A minibinder against an ABM domain-containing protein

The starting design is an 89-residue minibinder that lays two helices and their connecting loop against an ABM domain-containing protein from Gammaproteobacteria. All structures and binding effects described here come from computation rather than experiment.

Target sequence: MICVIATIKAKTDQRQALLVCIQDNLSNVHAEVGCVEYQPMVDTESSLGAQELDEDAVVMVEKWETMSDLNAHSVAPHMLDYREKVKDIVESVSLKVLTTA

Starting binder sequence: SQYAQDEYDKSIKRAPKAIIETAISKIENGKAEPGDAIFMQMDLKLGQYLVREHEKNPALKKEVDELREAVEEFKEKLEAWLEELRANQ

Modelled complex:
């Protein structure tokens, strides 16, 4: 089981456009071999004092059965198409690729 | 279907080299855009990982040798292009 936390920061005022591109691609990703979870999430306010908020960020919460499945995802045709659609609206990407401790 | 899964598997085995070759072409032809930088760096990292992961597997020697060559060329061209991009900021 491989967990991925991808923080995708959109350029100013582009987060909704980014979300549309991500949402249009969800069915393609969910159909991939080894896709356990692939969910765009955004910050929501809470009472927790250590919380960081970023109105421009989308956080992808992902789970893949194997590293090979994650690698196949990275080169899938629908992901390459997605990348071309978002390349001018993405400011930065930060990735954590995780396994059980 | 099994036939659809087999075509998907073949594409995935060749895709990292093909993606890197496309990225090299974009740089060489002046078609690389600032928005490509993030994704090209991810493509380089994936190529490097796959070479390292499979370099001791004799069944994949041809694929790994070809990928290594593309990765080495891409690293040089990408680093030079990223320096140009930074210099224009």
């Amino acid at each position: 089981m491989i967990c991925v936390i991808a923080t995708i920061k959109a350029k100013t005022d582009q987060r909704q456009a980014l979300l549309v591109c991500i949402q249009d691609n969800l069915s393609n990703v969910h159909a991939e071999v080894g896709c356990v979870e692939y969910q765009p999430m955004v910050d929501t306010e809470s009472s927790l004092g250590a919380q960081e908020l970023d109105e421009d960020a989308v956080v992808m919460v992902e789970k893949w059965e194997t590293m090979s499945d994650l690698n196949a995802h990275s080169v899938a045709p629908h992901m390459l198409d997605y990348r071309e659609k978002v390349k001018d609206i993405v400011e930065s990407v930060s990735l954590k690729v995780l396994t059980t401790a | 279907s099994q036939y659809a899964q087999d075509e998907y598997d073949k594409s995935i085995k060749r895709a990292p080299k093909a993606i890197i070759e496309t990225a090299i072409s974009k740089i060489e032809n002046g078609k690389a855009e600032p928005g490509d930088a993030i994704f090209m760096q991810m493509d380089l990292k994936l190529g490097q990982y796959l070479v390292r992961e499979h370099e001791k597997n004799p069944a994949l020697k041809k694929e790994v040798d070809e990928l290594r060559e593309a990765v080495e060329e891409f690293k040089e061209k990408l680093e030079a292009w990223l320096e140009e991009l930074r210099a224009n900021q």

On the binder's first helix, Ile12 rests against target Ala72, while Ala15, Pro16 and Ile19 gather around target Val75. On the second, Ile38 and Met42 cover target Val93, Phe39 lies against target Arg83, Val86 and Lys87, and Leu46 and Tyr49 meet target Asn71 and Met67, respectively. Salt bridges join binder Lys26 to target Glu84, binder Glu33 and Asp36 to target Lys87, and binder Asp43 to target Arg83. Each round tests a binder mutation against the baseline, the best design so far.

The first round changes Asp9 to Glu, which is expected to make little difference. Neither acid holds a steady contact with the target from this first-helix site. Nearby, binder Tyr8 gains a hydrogen bond to target Asp69 and binder Ile12 reaches target Ser68, but these bring no clear advantage, and Asp9 stays.

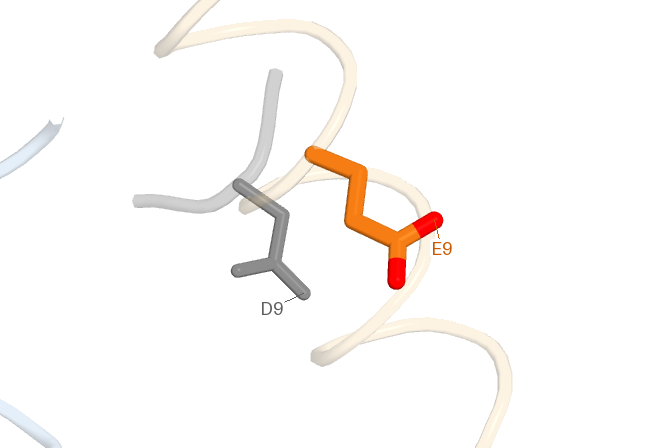
Asp9 to Glu, with the old binder laid onto the new pose, the old side chain gray and the new one orange; target residues, otherwise blue, are too distant to appear. These views use one predicted model apiece and draw its polar contacts as dashes; the text goes by what most predictions agree on, which may be fewer bonds.

Tyr49 to Leu, on the second helix, is expected to hurt binding. The tyrosine lies against target Met67, whereas leucine finds no lasting partner. Methionine's sulfur-containing chain pairs well with aromatic rings, and the shorter leucine probably cannot span the gap. The baseline keeps Tyr49.

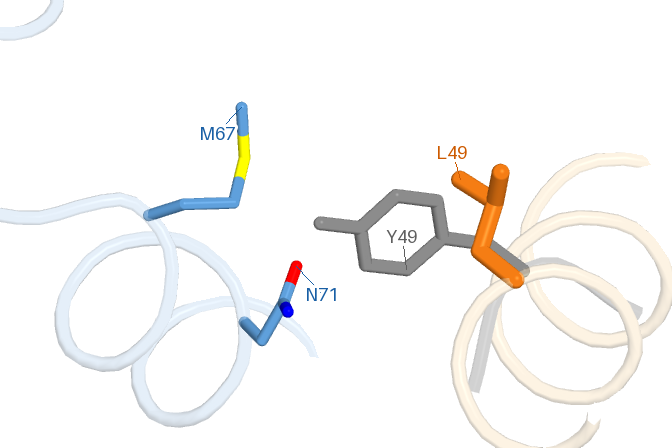
Tyr49 to Leu, with target Met67 and Asn71.

With Ile12 to Met, predicted binding stays about the same. The branched isoleucine sits against the methyl group of target Ala72, and the more flexible methionine settles into no steady contact. That packing therefore seems to contribute little, and the mutation is not kept.

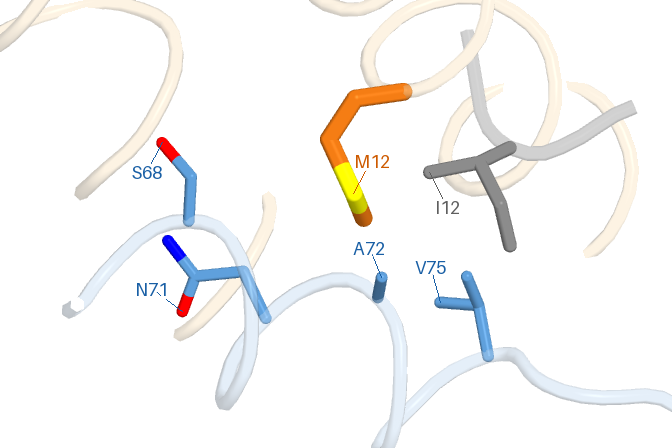
Ile12 to Met, with target Ser68, Asn71, Ala72 and Val75.

The next round takes Asp43 to Val and is expected to hurt badly. Aspartate forms a salt bridge from the second helix to target Arg83. With valine, the binder can no longer be placed reliably on the target, so its new contacts are unknown. A plausible reading is that valine leaves the arginine without a polar partner, and its β-branched shape also suits a helix poorly. Asp43 remains.

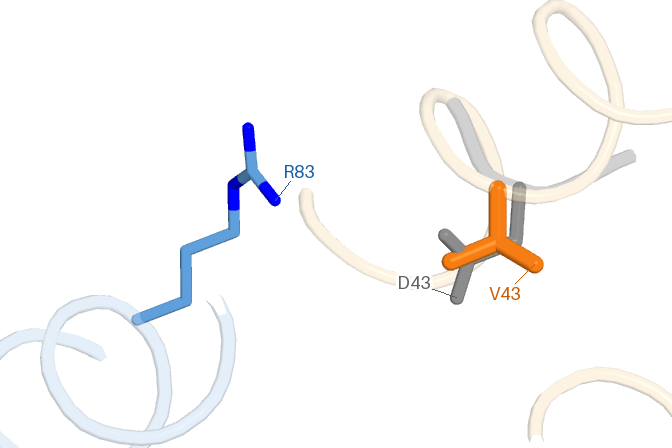
Asp43 to Val, with target Arg83.

Changing Leu46 to Val is predicted to hurt. Leucine fits against target Asn71, while the shorter valine only grazes target Ser74. One helical turn away, binder Tyr49 also loses its contact with target Met67, suggesting that this whole stretch sits less well. The mutation is dropped.

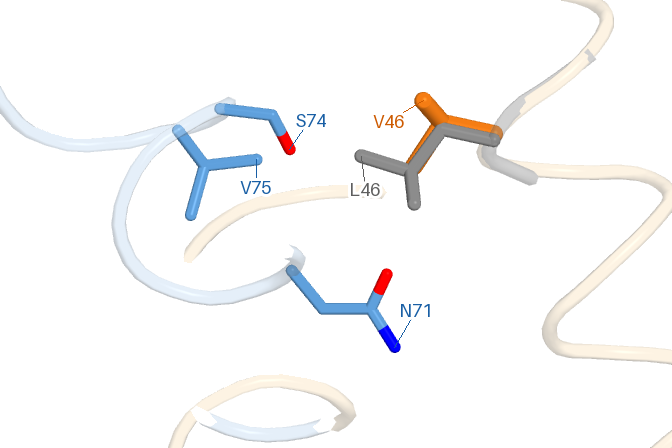
Leu46 to Val, with target Asn71, Ser74 and Val75.

Ser11 to Glu is expected to be neutral. This first-helix position has no steady contact with the target before or after, so the added negative charge apparently finds nothing there to attract or repel. The baseline is unchanged.

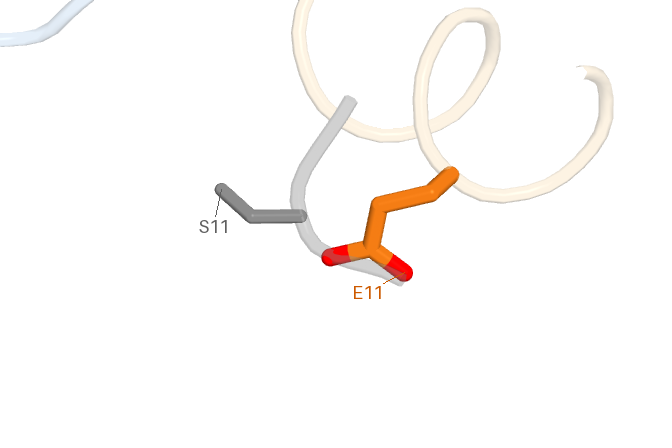
Ser11 to Glu, with the old binder laid onto the new pose and no target residue near enough to draw.

When Leu46 goes to Tyr, binding is expected to suffer. Tyrosine preserves the packing against target Asn71 and adds a hydrogen bond to it, but binder Tyr49 again parts from target Met67. That loss, shared with the valine variant, may outweigh the new bond, which must also compete with water. Leu46 stays.

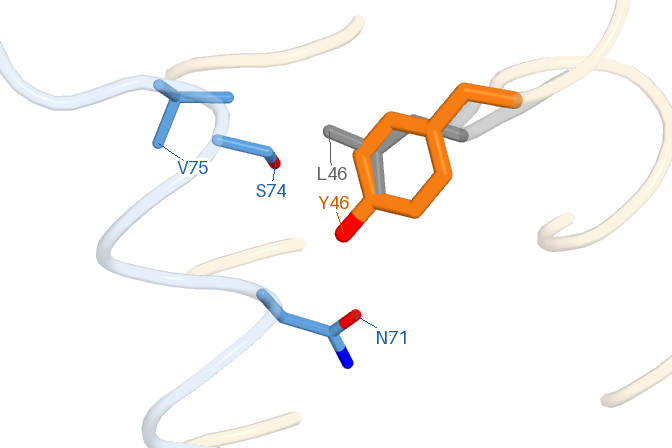
Leu46 to Tyr, with target Asn71, Ser74 and Val75.

Tyr49 to Gln is expected to hurt. Where the ring lay against target Met67, glutamine only brushes that residue and target Asn71, and a new contact between binder Tyr8 and target Ser68 does not compensate. A nonpolar and a polar replacement have now both fallen short, which points to the ring's reach and broad face as the useful features. Tyrosine is retained.

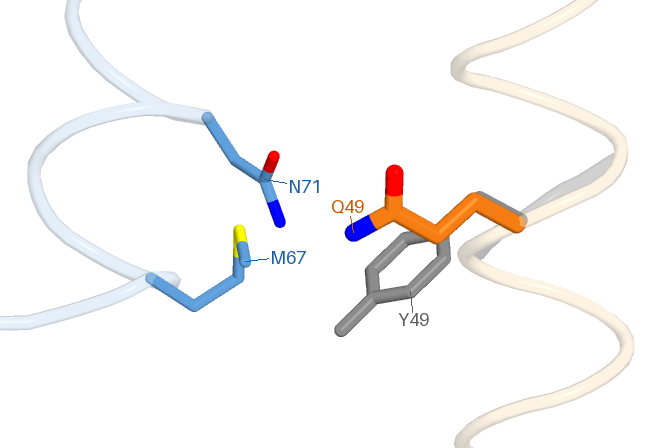
Tyr49 to Gln, with target Met67 and Asn71.

Lys13 to Leu, on the first helix, is expected to help. Neither side chain touches the target steadily, but contacts shift elsewhere. Binder Gln5 gains a hydrogen bond to target Ser68, and binder Tyr8 settles against that serine and hydrogen-bonds to target Asp69. Meanwhile, binder Leu46 loosens from target Asn71. Leucine favors helices and may steady or reposition this one, although the cause is uncertain, since the Tyr8 hydrogen bond also appeared with Glu9 to no benefit. The Leu13 design becomes the baseline.

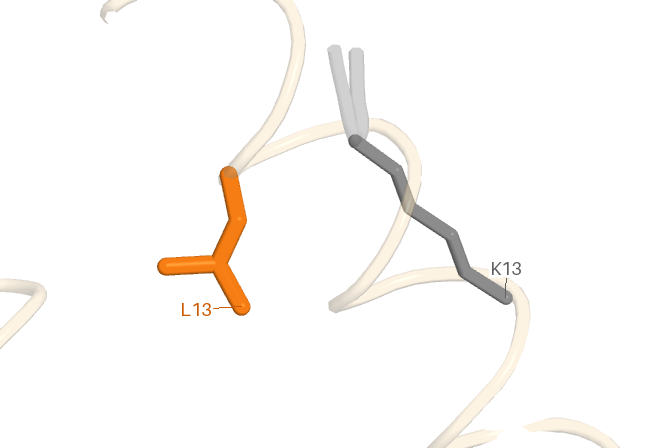
Lys13 to Leu, with no target residue near enough to draw.

On this baseline, changing Asp43 to Glu is predicted to hurt. The charge is the same, yet the salt bridge to target Arg83 disappears and no steady contact replaces it. The extra methylene probably carries the carboxylate out of position, a reminder that salt bridges depend on geometry as well as charge. The aspartate is kept.

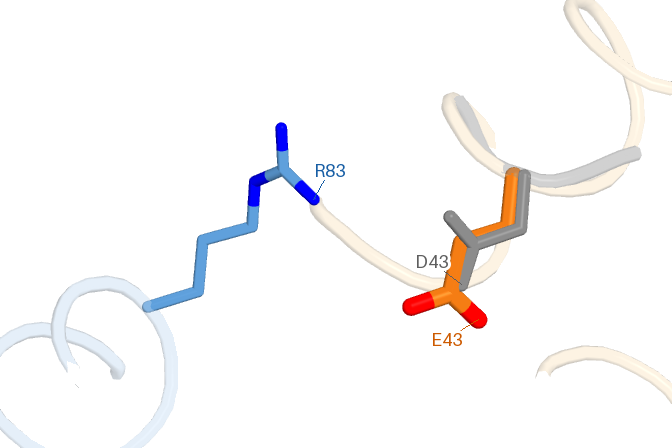
Asp43 to Glu, with target Arg83.

Leu46 to Phe is expected neither to help nor to hurt. In the current baseline, leucine only skims target Asn71, Ser74 and Val75, and the larger ring sits firmly against all of them. The contacts do not explain why this fuller packing brings no gain. Leucine stays.

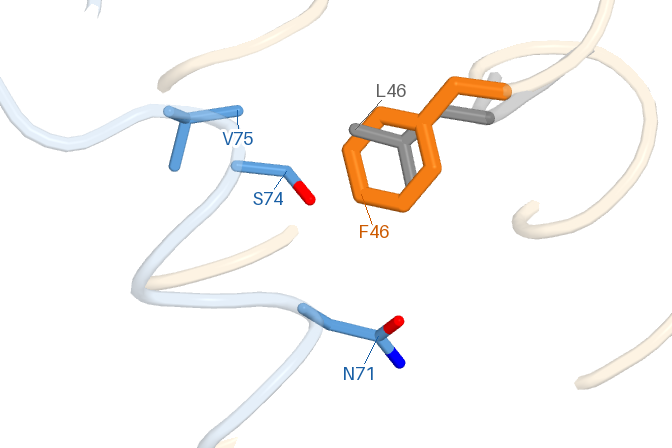
Leu46 to Phe, with target Asn71, Ser74 and Val75.

The next mutation, Pro16 to Leu, is expected to help. Both residues lie against target Val75, so the gain involves no new partner. Proline lacks the backbone amide hydrogen needed for regular helical bonding, and leucine may stabilize the first helix while offering the valine a larger nonpolar surface. Leu16 joins Leu13 in the baseline.

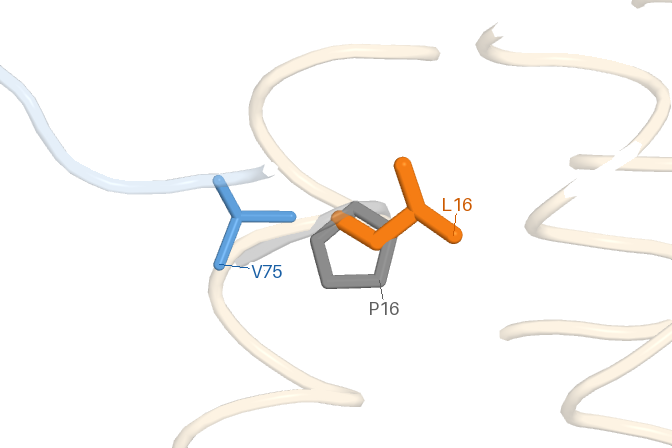
Pro16 to Leu, with target Val75.

Asp43 to Tyr leaves predicted binding about level. The salt bridge is lost, but tyrosine hydrogen-bonds to target Arg83 and lies against both that residue and target Leu80. These contacts seem a fair exchange for the ion pair. Taken with the valine and glutamate variants, this suggests that engaging the arginine matters more than carrying a negative charge. The baseline retains Asp43.

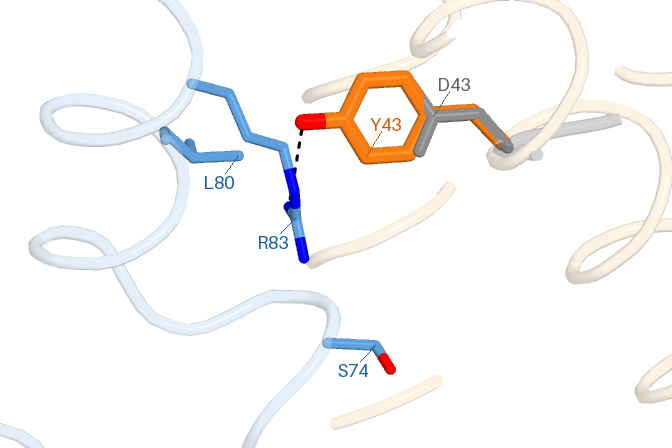
Asp43 to Tyr, with target Ser74, Leu80 and Arg83.

For Ile12 to Ser, little change in binding is expected. Isoleucine by now nestles among target Ser68, Asn71 and Ala72, whereas the small, polar serine makes only glancing contact with target Asn71, Ala72 and Val75. As with methionine, giving up the packing here appears to cost little. Ile12 is carried forward.

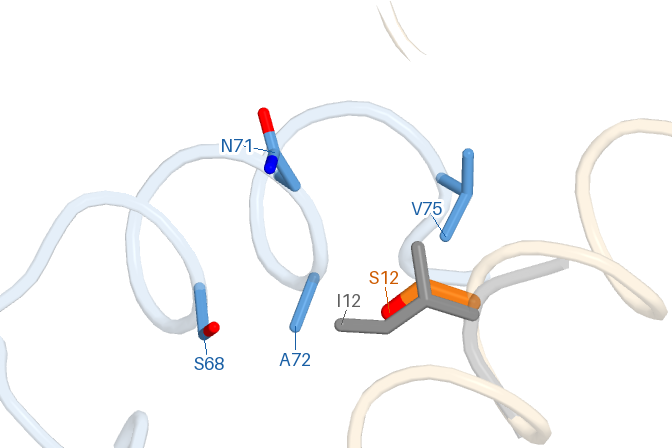
Ile12 to Ser, with target Ser68, Asn71, Ala72 and Val75.

Shortening Ile19 to Val is predicted to have no clear effect. Isoleucine spans target Val75 and Leu80, and valine keeps only the Leu80 contact. Binder Ala15 and Leu16 may cover Val75 well enough to make up the difference. The mutation is not adopted.

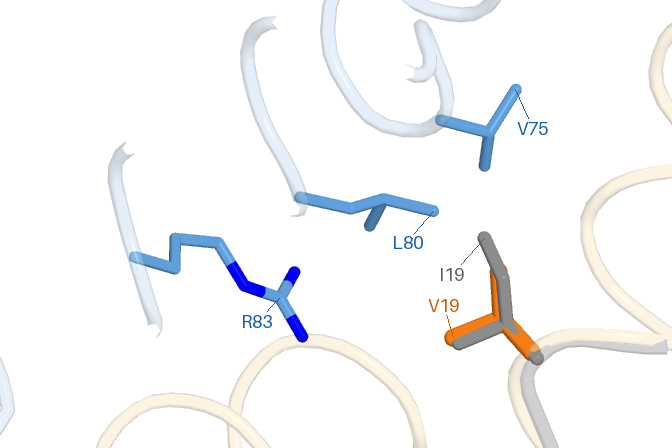
Ile19 to Val, with target Val75, Leu80 and Arg83.

Asp36 to Ser, on the second helix, is expected to leave binding much as it is. Aspartate forms a salt bridge with target Lys87 but also sits near the negative charge of target Glu84, while serine scarcely reaches either. Elsewhere, binder Glu33 comes close to target Glu84, and binder Lys26 no longer crowds target Lys87. The changes in attraction and repulsion plausibly cancel, and Asp36 stays.

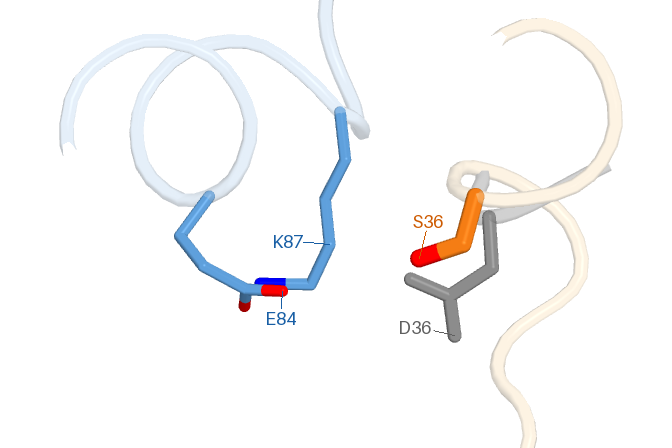
Asp36 to Ser, with target Glu84 and Lys87.

The best design overall combines Lys13 to Leu with Pro16 to Leu. It is predicted to bind far better than the starting design, and its interface is modelled with confidence.

Final binder sequence: SQYAQDEYDKSILRALKAIIETAISKIENGKAEPGDAIFMQMDLKLGQYLVREHEKNPALKKEVDELREAVEEFKEKLEAWLEELRANQ

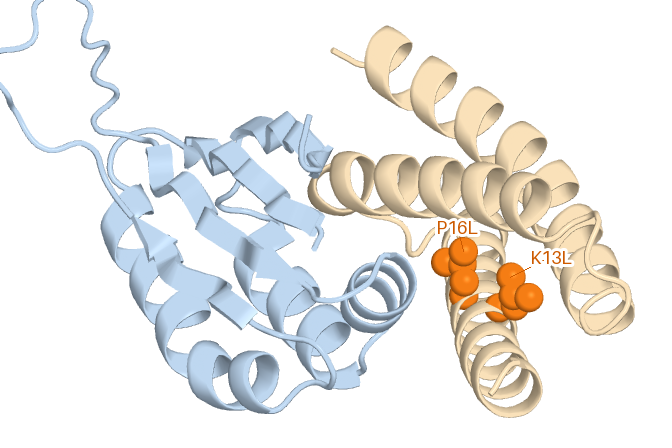
The final complex, with the target pale blue, the binder pale orange and the mutated side chains, Leu13 and Leu16, as orange spheres.

Against this target, the predictions favor a first helix that presents nonpolar side chains at positions 15, 16 and 19 to target Val75, with position 19 also reaching target Leu80. Leucine is preferred over proline at 16 and over lysine at 13, possibly for the sake of the helix itself. In the final model, binder Gln5, Tyr8 and Asp9 supply hydrogen bonds to the polar patch at target Ser68 and Asp69. Position 12 tolerates methionine or serine, and position 19 tolerates valine.

On the second helix, the favored design sets hydrophobic Ile38 and Met42 on the target strand at Val93, and Phe39 against target Arg83, Val86 and Lys87, though none of these binder residues was varied. Charged residues at binder positions 26, 33 and 36 pair with target Glu84 and Lys87, with the charge at 36 apparently dispensable. Position 43 calls for a side chain that engages target Arg83, as aspartate and tyrosine do, and the predictions argue against glutamate and especially valine there. They also disfavor valine or tyrosine at 46 and leucine or glutamine at 49, all of which weaken the contact with target Met67. Those last preferences come from the starting design and may depend on its pose, because in the final model neither Leu46 nor Tyr49 is a firm contact, and binder Leu50 lies against target Asn71.